# A Helical Minibinder on a Bacterial EIIA Component

## The target and its site

The target is the EIIA component of a PTS family porter from Pasteurellaceae, possibly a single domain of it. Proteins of this family pass phosphoryl groups along the relay that powers bacterial sugar uptake. Every structure and every binding outcome described here is computed, not measured, and none should be taken as an experimental result.

Target sequence: MKFTELLTPETIRQGMISSSKKRVFESIARIVEEQLHMENGEQCCFDCLFTREKLGNSGLGGGVAMPKGRLPNGGKPIGVFIQLESPIDYDAADKREVDLIFAVLVPENMCGDYVQYLPTLAENLVDKSLCKQLRAAKSADEIWGVFSHYDQCESEEIEADEEDSPSLAPESGSEE

Starting binder, 64 residues: DTYLYYYLVEKLVELRELKSGYLLKEIEKSDDKRYKRELTRMIVIVDEAIYEIIMAIRRLFFGN

Predicted complex (target, then binder):
């Protein structure tokens, strides 16, 4: 699963001003309703995001969060990325305020196909180099370009790393 | 069924302790960026398991 399979330039916001996690979730819900043209979709999307967040904080550390939500059947999975002008209190485990938010919303009937990719998506999202570029971006189109470049380089690098550092001992995580 | 409900709740508590009692603390302690990324992956895996358990509990009471 690639970032650009979930995002479009129209679901990206650069330099958004918001005061709280709830306000950000409201903005995400509005973006989703506008893009999918769902009747009463804003309230449905907000409720799904907020309810899921109460079950577990979506902060990933380093000022990054990945809130998740389920949508009614009949749509496609959608990602929304928000770069905030100023970070907000998110109650993240590392006590750091959040300024980069990648929301993932998946129709209920598709969750089995998509939920397995969420761990990898989150792992990639917290990449320090990626986050630096996302924070430096000055428009939604630049952010789209950053994600597009990352996705393309990731696809090509998978085969370039076949020469794995000699694995006389297991490397951390991804090898186990 | 009452037995299945208590079993699912027990697993839910265990997963939440794994997340907050270990994984999140381990991220805060480590300076190793690769290890932190792996812990991030594990946290999301645990979050999805927690969610599926909650949905399973909901199905017991509301049908599906």
């Amino acid at each position: 699963m690639k970032f650009t399979e979930l995002l479009t330039p129209e679901t990206i916001r650069q330099g958004m001003i918001s005061s709280s996690k709830k306000r950000v979730f409201e903005s995400i819900a509005r973006i989703v309703e506008e893009q999918l043209h769902m009747e009463n979709g804003e309230q449905c999307c907000f409720d799904c995001l907020f309810t899921r967040e109460k079950l577990g904080n979506s902060g990933l550390g380093g000022g990054v969060a990945m809130p998740k939500g389920r949508l009614p059947n009949g749509g496609k999975p959608i990602g929304v990325f928000i770069q905030l002008e100023s970070p907000i209190d998110y109650d993240a485990a590392d006590k750091r305020e959040v300024d980069l938010i990648f929301a993932v919303l998946v129709p209920e009937n598709m969750c089995g196909d998509y939920v397995q990719y969420l761990p990898t998506l989150a792992e990639n999202l917290v990449d320090k180099s990626l986050c630096k570029q996302l924070r430096a971006a000055k428009s939604a189109d630049e952010i789209w370009g950053v994600f597009s470049h990352y996705d393309q380089c990731e696809s090509e690098e998978i085969e370039a790393d076949e020469e794995d550092s000699p694995s006389l001992a297991p490397e951390s995580g991804s090898e186990e | 069924d009452t037995y299945l409900y208590y079993y699912l709740v027990e697993k839910l508590v265990e997963l939440r302790e794994l997340k907050s009692g270990y994984l999140l603390k381990e991220i805060e302690k480590s300076d190793d960026k690769r290890y932190k990324r792996e812990l991030t992956r594990m946290i999301v895996i645990v979050d999805e398991a927690i969610y599926e358990i909650i949905m399973a509990i909901r199905r017991l009471f509301f049908g599906n």

The modelled site combines several surfaces. One is a greasy stretch of target helix, with Val115, Leu118, Pro119 and Ala122. Beside it lies an acidic, polar edge formed by Glu123, Asn124 and Asp127. A basic patch gathers Arg52, Lys68 and Arg70, and loops around Gly56 and Ala93 complete the rim.

Helix 2 of the binder does most of the work. Its Arg37 and Arg41 meet the acidic edge, Thr40, Val44 and Ile45 cover the greasy stretch, and Glu48 and Glu52 pair with the basic patch. Helix 1 adds Leu24, which rests on Ala93. Each step below modifies the incumbent, the best design so far, which at first is the starting binder.

## 1. Leu24Arg, Arg37Asn and Glu52Leu

The changes Leu24Arg, Arg37Asn and Glu52Leu within the binding region of the binder are predicted to disfavor binding to the target strongly, so the incumbent stays. In the incumbent, Leu24 rests on target Ala93, Arg37 forms a salt bridge with Asp127 and hydrogen bonds with Glu123 and Asn124, and Glu52 pairs with Arg70. The variant's own placement is too uncertain to read new contacts. A likely cause is the loss of charge at both salt bridges, though the three changes cannot be separated.

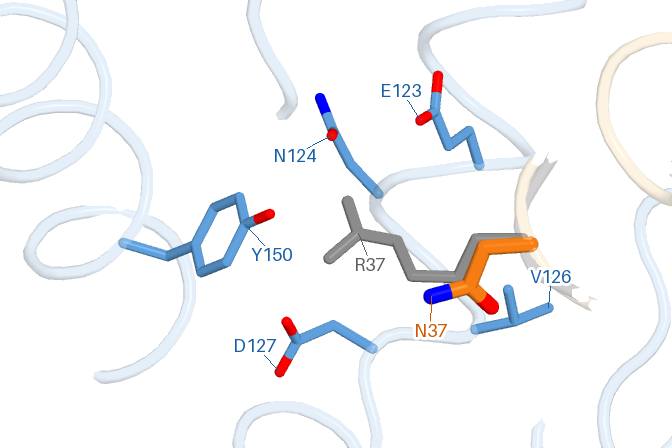
Arg37Asn, laid onto the earlier design's pose, with the old side chain in gray, the new one in orange and target residues including Glu123, Asn124 and Asp127 in blue. These views use one predicted model apiece and draw its polar contacts as dashes; some don't hold up in repeat predictions, and the text doesn't count them.

## 2. Tyr35His, Glu48Val and Tyr51Glu

Following Tyr35His, Glu48Val and Tyr51Glu, the target is expected to be bound worse than by the incumbent, which is kept. All three residues lie on helix 2. Tyr35 has no lasting contact with the target, Glu48 pairs with Arg52 while lying against Val115 and Leu118, and Tyr51 covers Arg52 and Arg70. The model gives no dependable view of the replacements. Valine cannot form the salt bridge of Glu48, which may account for part of the loss.

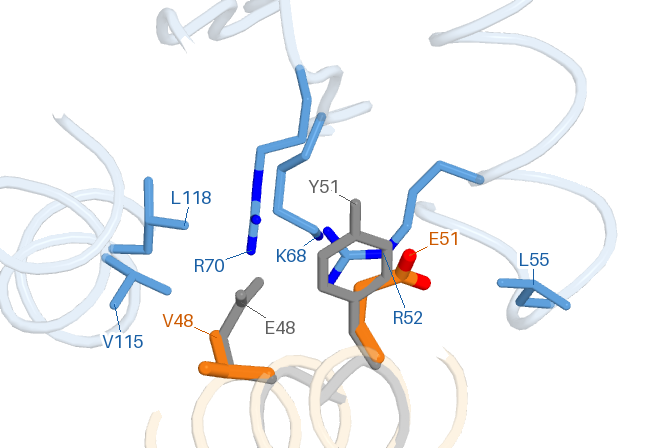
Glu48Val and Tyr51Glu, laid onto the earlier design's pose, near target Arg52, Arg70, Val115 and Leu118.

## 3. Glu38Ser, Arg41Met and Glu48Tyr

Now, when it comes to Glu38Ser, Arg41Met and Glu48Tyr, predicted binding to the target gets worse, and the incumbent is unchanged. Glu38 makes no steady contact. Arg41, in mid-helix 2, lies on Pro119, hydrogen-bonds to Thr120 and pairs with Glu123; Glu48 pairs with Arg52. The new contacts remain unresolved. Methionine and tyrosine both lack the charge these salt bridges need, a plausible reason for the setback.

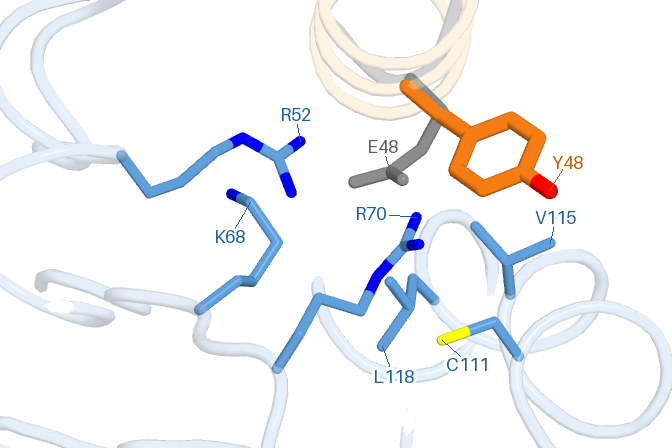
Glu48Tyr, laid onto the earlier design's pose, beside target Arg52, Val115 and Leu118.

## 4. Glu28Ala, Arg37Asp and Glu52Ile

The Glu28Ala, Arg37Asp and Glu52Ile variant is predicted to bind the target much worse, so nothing is carried forward. Glu28, near the end of helix 1, only grazes Ala93 and Asp94. Arg37 is anchored to Glu123, Asn124 and Asp127, and Glu52 to Arg70. No reliable new arrangement emerges. Aspartate at position 37 would bring negative charge to an already acidic edge, so repulsion probably contributes.

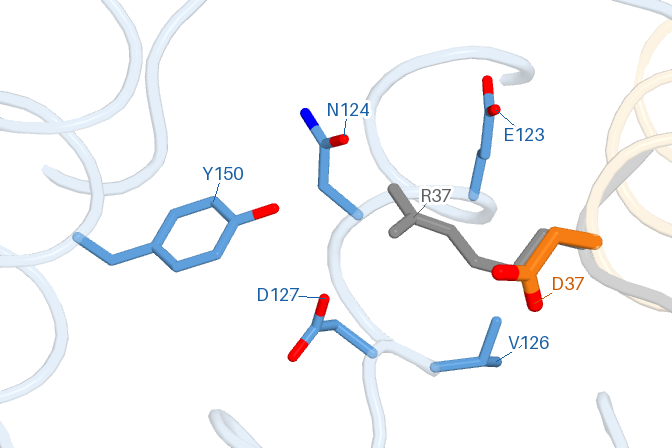
Arg37Asp, laid onto the earlier design's pose, facing target Glu123, Asn124 and Asp127.

## 5. Val44Thr, Glu48His and Ile54Val

The Val44Thr, Glu48His and Ile54Val variant looks like a much worse binder than the incumbent in the predictions, and the incumbent stands. Along helix 2, Val44 sits against Leu118 and Pro119, Glu48 pairs with Arg52, and Ile54 covers Leu55. How the new side chains would sit is unclear. Threonine puts a polar group on a greasy surface and histidine gives up the negative charge; either could hurt, but the step does not isolate them.

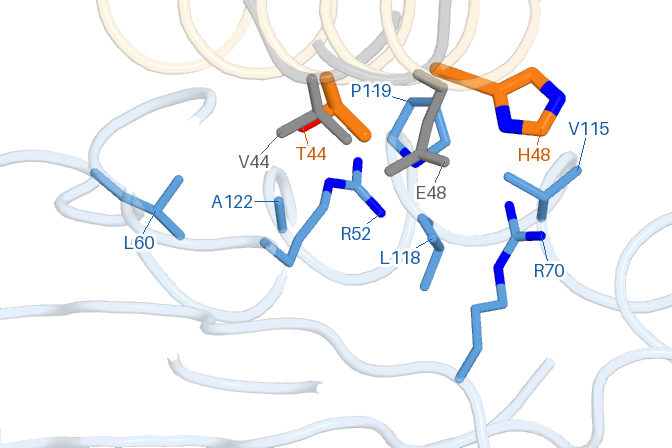
Glu48His and Val44Thr, laid onto the earlier design's pose, near target Arg52, Leu118 and Pro119.

## 6. Arg34Gln, Glu48Lys and Ile54Lys

The changes Arg34Gln, Glu48Lys and Ile54Lys within the binding region of the binder are predicted to disfavor binding to the target, leaving the incumbent in place. Arg34 has no settled partner, whereas Glu48 pairs with Arg52 and Ile54 covers Leu55. The variant's contacts cannot be read with confidence. Lysine at position 48 would set positive charge against a basic patch, a likely source of repulsion.

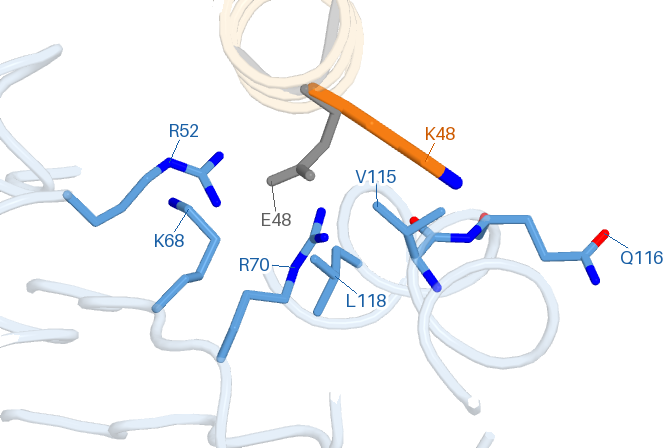
Glu48Lys, laid onto the earlier design's pose, near target Arg52, Lys68 and Arg70.

## 7. Glu48Leu

Following Glu48Leu, the target is expected to be bound much worse than by the incumbent, which remains. This change is tested alone. Glu48 pairs with Arg52 and also lies against Val115 and Leu118; the contacts of its replacement are not resolved. Leucine is at home on a greasy surface but cannot answer the charge of Arg52, and in this context that loss may dominate.

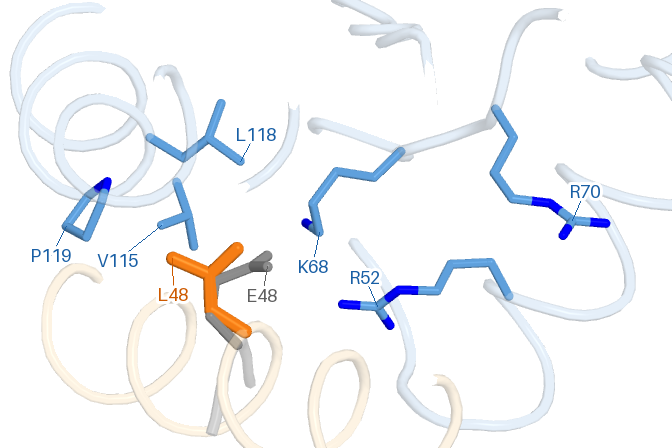
Glu48Leu, near target Arg52, Val115, Leu118 and Pro119.

## 8. Tyr35His

Now, when it comes to Tyr35His, predicted binding to the target stays about where it was, and the change is not carried forward. Neither tyrosine nor histidine at this helix 2 position makes a steady contact, which probably explains the indifference. Elsewhere, the binder's Glu28 comes to rest against Asp94, without visible benefit.

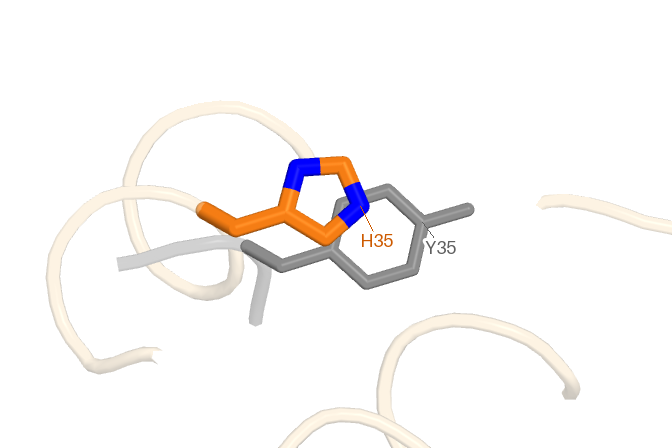
Tyr35His, with no target residue close enough to be drawn.

## 9. Glu28Asp, Glu38Leu and Ile54Leu

The Glu28Asp, Glu38Leu and Ile54Leu variant is predicted to bind the target worse, and the incumbent is retained. Glu28 makes only marginal contact with Ala93 and Asp94, Glu38 makes none that lasts, and Ile54 covers Leu55. The replacements have no trustworthy placement. Glu28Asp keeps its charge and Ile54Leu its greasy character, so the contacts do not explain the result.

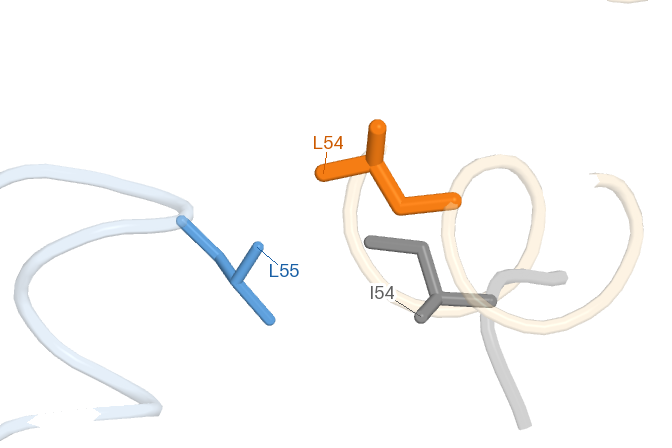
Ile54Leu, beside target Leu55.

## 10. Lys19Asn, Val44Ile and Ile45Phe

The Lys19Asn, Val44Ile and Ile45Phe variant looks like a worse binder than the incumbent, according to the model, and is set aside. Lys19, on helix 1, brushes Gly56 and Asn57. Val44 and Ile45 cover Pro119, with Val44 also reaching Leu118. The new contacts are uncertain. Isoleucine and phenylalanine stay hydrophobic but are larger, so crowding is a possible cause.

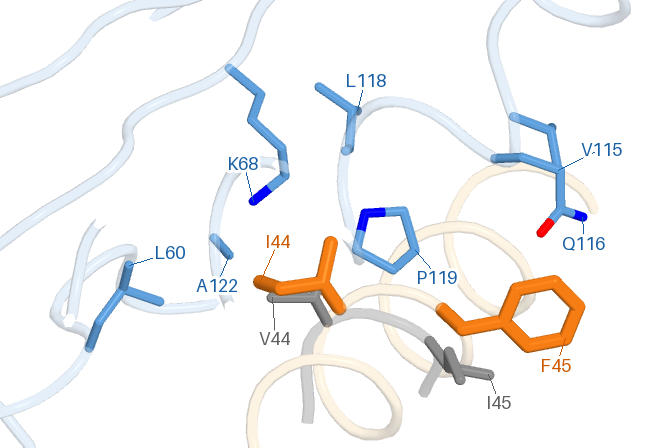
Val44Ile and Ile45Phe, near target Leu118, Pro119 and Ala122.

## 11. Arg16Gln

The change Arg16Gln within the binding region of the binder is predicted to favor binding to the target, and the variant becomes the incumbent. Arg16, on helix 1, has only a fleeting contact with Leu55, and Gln16 has no steady one. The gains lie elsewhere: Asp47 now pairs with Lys68, Glu48 adds Arg70 to its existing partner Arg52, and Glu28 rests on Asp94. The improvement plausibly comes from this fuller pairing of binder acids with the basic patch.

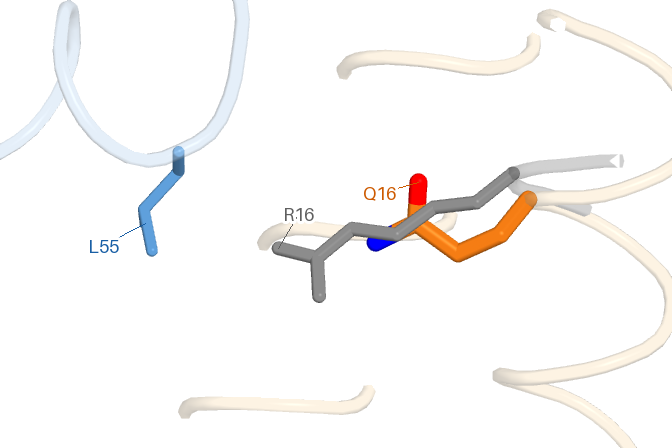
Arg16Gln, near target Leu55.

## 12. Thr40Val, Asp47Gln and Glu48Trp

Following Thr40Val, Asp47Gln and Glu48Trp, the target is expected to be bound much worse than by the incumbent, which still carries Gln16 alone. Thr40 nestles among Leu60, Ala122 and Val126, Asp47 pairs with Lys68, and Glu48 pairs with Arg52 and Arg70. The replacements cannot be placed reliably. Glutamine and tryptophan together remove two negative charges facing the basic patch, the likeliest cost.

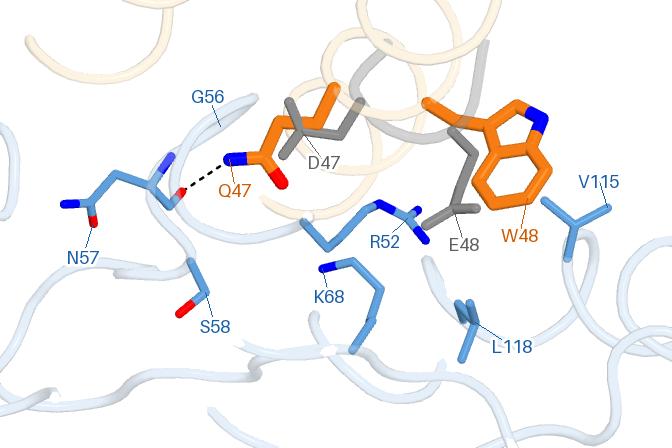
Glu48Trp and Asp47Gln, near target Arg52, Lys68 and Leu118.

## 13. Arg37Ile, Thr40Phe and Glu48Gln

Now, when it comes to Arg37Ile, Thr40Phe and Glu48Gln, predicted binding to the target gets much worse, and the incumbent holds. Arg37 pairs with Asp127 and hydrogen-bonds with Glu123 and Asn124, Thr40 fits against Leu60, Ala122 and Val126, and Glu48 serves Arg52 and Arg70. No firm new contacts can be described. Both charged residues become uncharged, which probably weakens each end of the helix 2 interface.

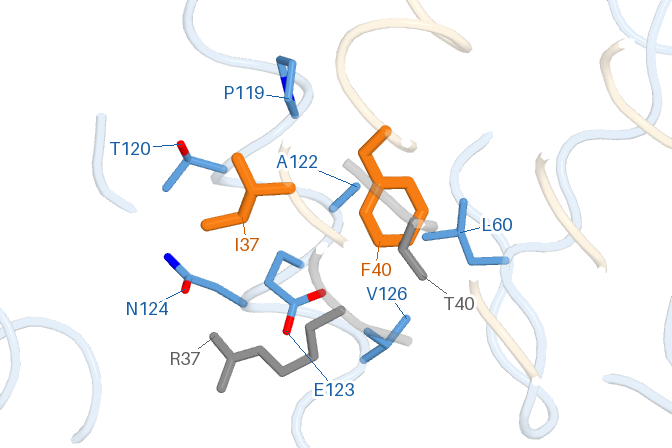
Thr40Phe and Arg37Ile, near target Ala122, Glu123, Asn124 and Val126.

## 14. Thr40Met, Arg41Pro and Glu52Leu

The Thr40Met, Arg41Pro and Glu52Leu variant is predicted to bind the target much worse, so the incumbent is untouched. Thr40 touches Leu60, Ala122 and Val126, Arg41 pairs with Glu123 and hydrogen-bonds to Thr120, and Glu52 pairs with Arg70. The altered interface is not clearly resolved. Proline disrupts helices, and position 41 lies well inside helix 2, so the helix itself may suffer.

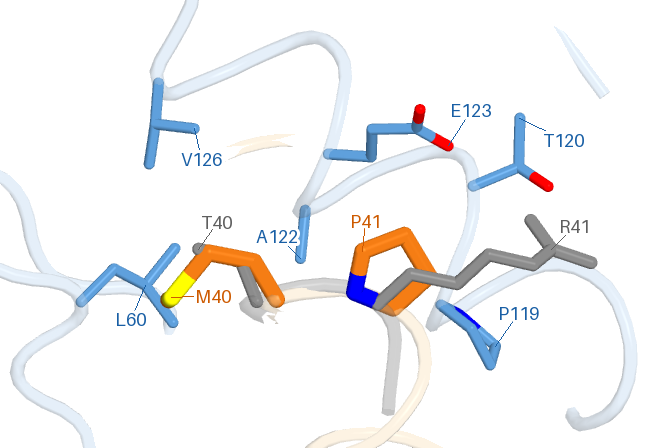
Thr40Met and Arg41Pro, laid onto the earlier design's pose, near target Pro119, Thr120, Ala122 and Glu123.

## 15. Glu17His, Lys36Asn and Glu48Leu

The Glu17His, Lys36Asn and Glu48Leu variant looks like a better binder than the incumbent in the predictions, and all three changes join Gln16 in the new incumbent. His17 and Asn36, like the residues they replace, make no steady contact. Leu48 gives up the salt bridges with Arg52 and Arg70 and lies on Lys68, Val115, Leu118 and Pro119. On helix 1, Leu23 and Ile27 now reach Ala93, and Ile27 also Asp94, while Glu28 leaves Asp94. Glu48Leu failed alone in step 7; here Asp47 still pairs with Lys68, which may make the lost charge affordable. The step does not show which change helps.

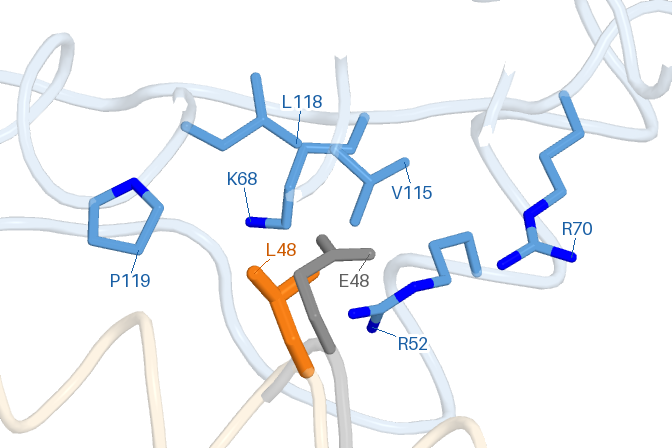
Glu48Leu, near target Lys68, Val115, Leu118 and Pro119.

## 16. Arg37Asn, Thr40Leu and Arg58Val

The changes Arg37Asn, Thr40Leu and Arg58Val within the binding region of the binder are predicted to disfavor binding to the target strongly, and the incumbent stays. Arg37 holds Glu123, Asn124 and Asp127, Thr40 sits on Leu60, Ala122 and Val126, and Arg58, late in helix 2, skims Leu55. The new side chains have no dependable position. Asparagine is polar but uncharged, so losing the salt bridge with Asp127 is a reasonable suspect.

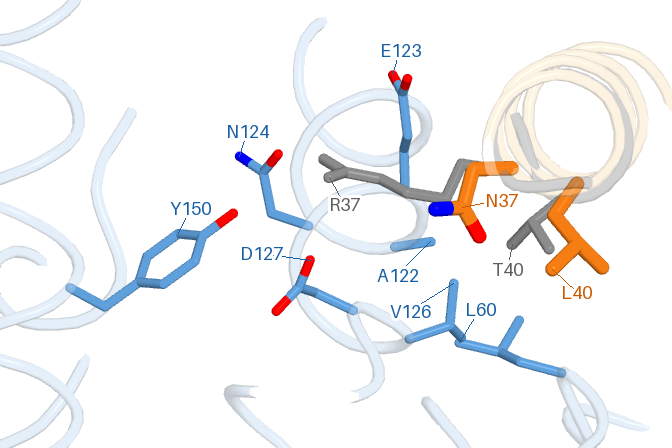
Arg37Asn and Thr40Leu, laid onto the earlier design's pose, near target Ala122, Glu123, Asn124 and Asp127.

## 17. Lys25Asp

Following Lys25Asp, the target is expected to be bound much worse than by the incumbent, which is kept. Neither residue makes a steady contact from this helix 1 position, yet Leu23 and Ile27 lose their hold on Ala93, and Ile27 on Asp94. The swap reverses a charge on the side of the binder that meets Asp94, so longer-range repulsion is possible; the contacts alone do not settle it.

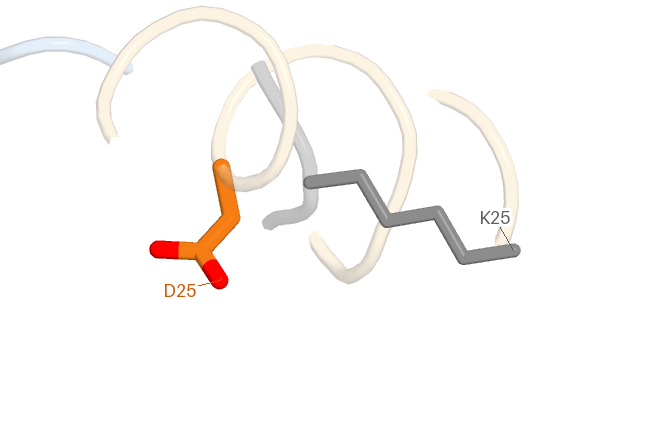
Lys25Asp, with no target residue close enough to be drawn.

## 18. Lys19Leu, Gly21Gln and Lys33Arg

Now, when it comes to Lys19Leu, Gly21Gln and Lys33Arg, predicted binding to the target gets much better, and all three changes are adopted. Lys19 only grazed Gly56, and Leu19 has no steady contact; Gln21 lightly meets Ala93 and Lys95. Arg33, at the start of helix 2, gains a salt bridge with Asp127 that Lys33 lacked. The binder also shifts: Val13 now covers Leu55, and Gln16 rests on Gly56 while its side chain hydrogen-bonds to the backbone of Asn57. Leu23 and Ile27 let go of the Ala93 loop. The added pairing with acidic Asp127 probably helps, but the share of each change is unknown.

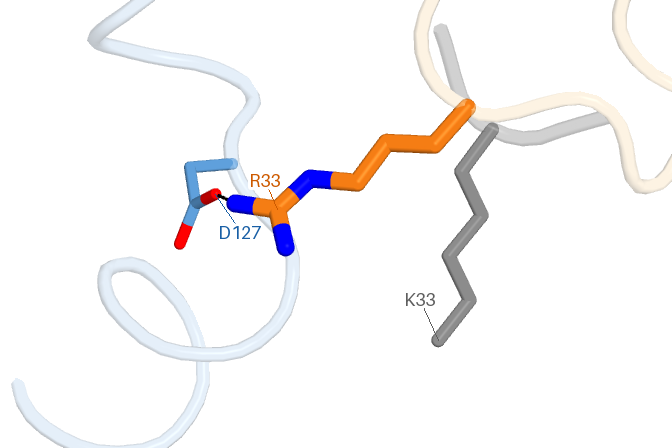
Lys33Arg, beside target Asp127.

## The final design

The last incumbent is the best design overall, predicted to bind much better than the starting binder. It carries Arg16Gln, Glu17His, Lys19Leu, Gly21Gln, Lys33Arg, Lys36Asn and Glu48Leu.

Final binder: DTYLYYYLVEKLVELQHLLSQYLLKEIEKSDDRRYNRELTRMIVIVDLAIYEIIMAIRRLFFGN

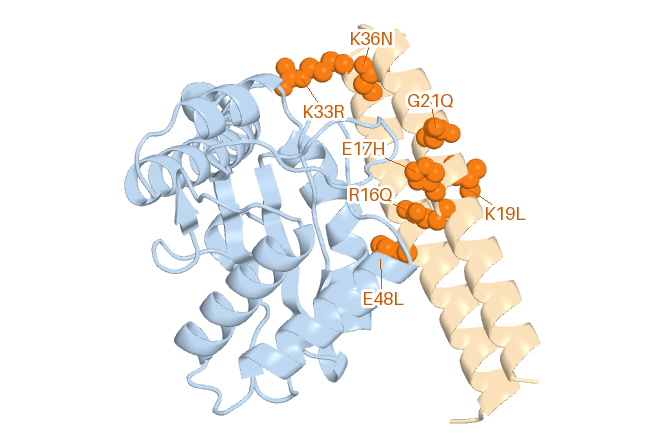
The whole final complex, with the target in pale blue, the binder in pale orange and the side chains that differ from the start as orange spheres.

## What this target wants from a binder

The predictions favor a helix 2 with positive charge at one end, a greasy middle and negative charge near the basic patch. Arg37 and Arg33 both pair with Asp127, and Arg41 with Glu123. Every replacement tried at 37 (asparagine, aspartate, isoleucine) and at 41 (methionine, proline) sits in a losing group, so keeping arginine is the safer course, though neither position was tested alone.

Against Leu118 and Pro119, the predictions favor Val44 and Ile45. A polar threonine or larger isoleucine at 44, and phenylalanine at 45, appear only in losing groups. Thr40 likewise outlasts valine, phenylalanine, methionine and leucine, so greasiness alone is not enough there. Ile54, over Leu55, also remains the best choice seen.

Arg52 and Lys68 call for an acid, which Asp47 supplies in the final model. Position 48 depends on context: leucine loses alone in the starting binder but belongs to a winning group once Asp47 is engaged. Valine, tyrosine, histidine, lysine, tryptophan and glutamine there were all in losing groups.

On helix 1, the predictions favor Gln16 over arginine, a result seen in isolation, and a greasy Leu24 beside Gly61 and Ala93. They advise against aspartate at 25, also tested alone, even though that position touches nothing. Tyr35 appears free to vary, at least to histidine.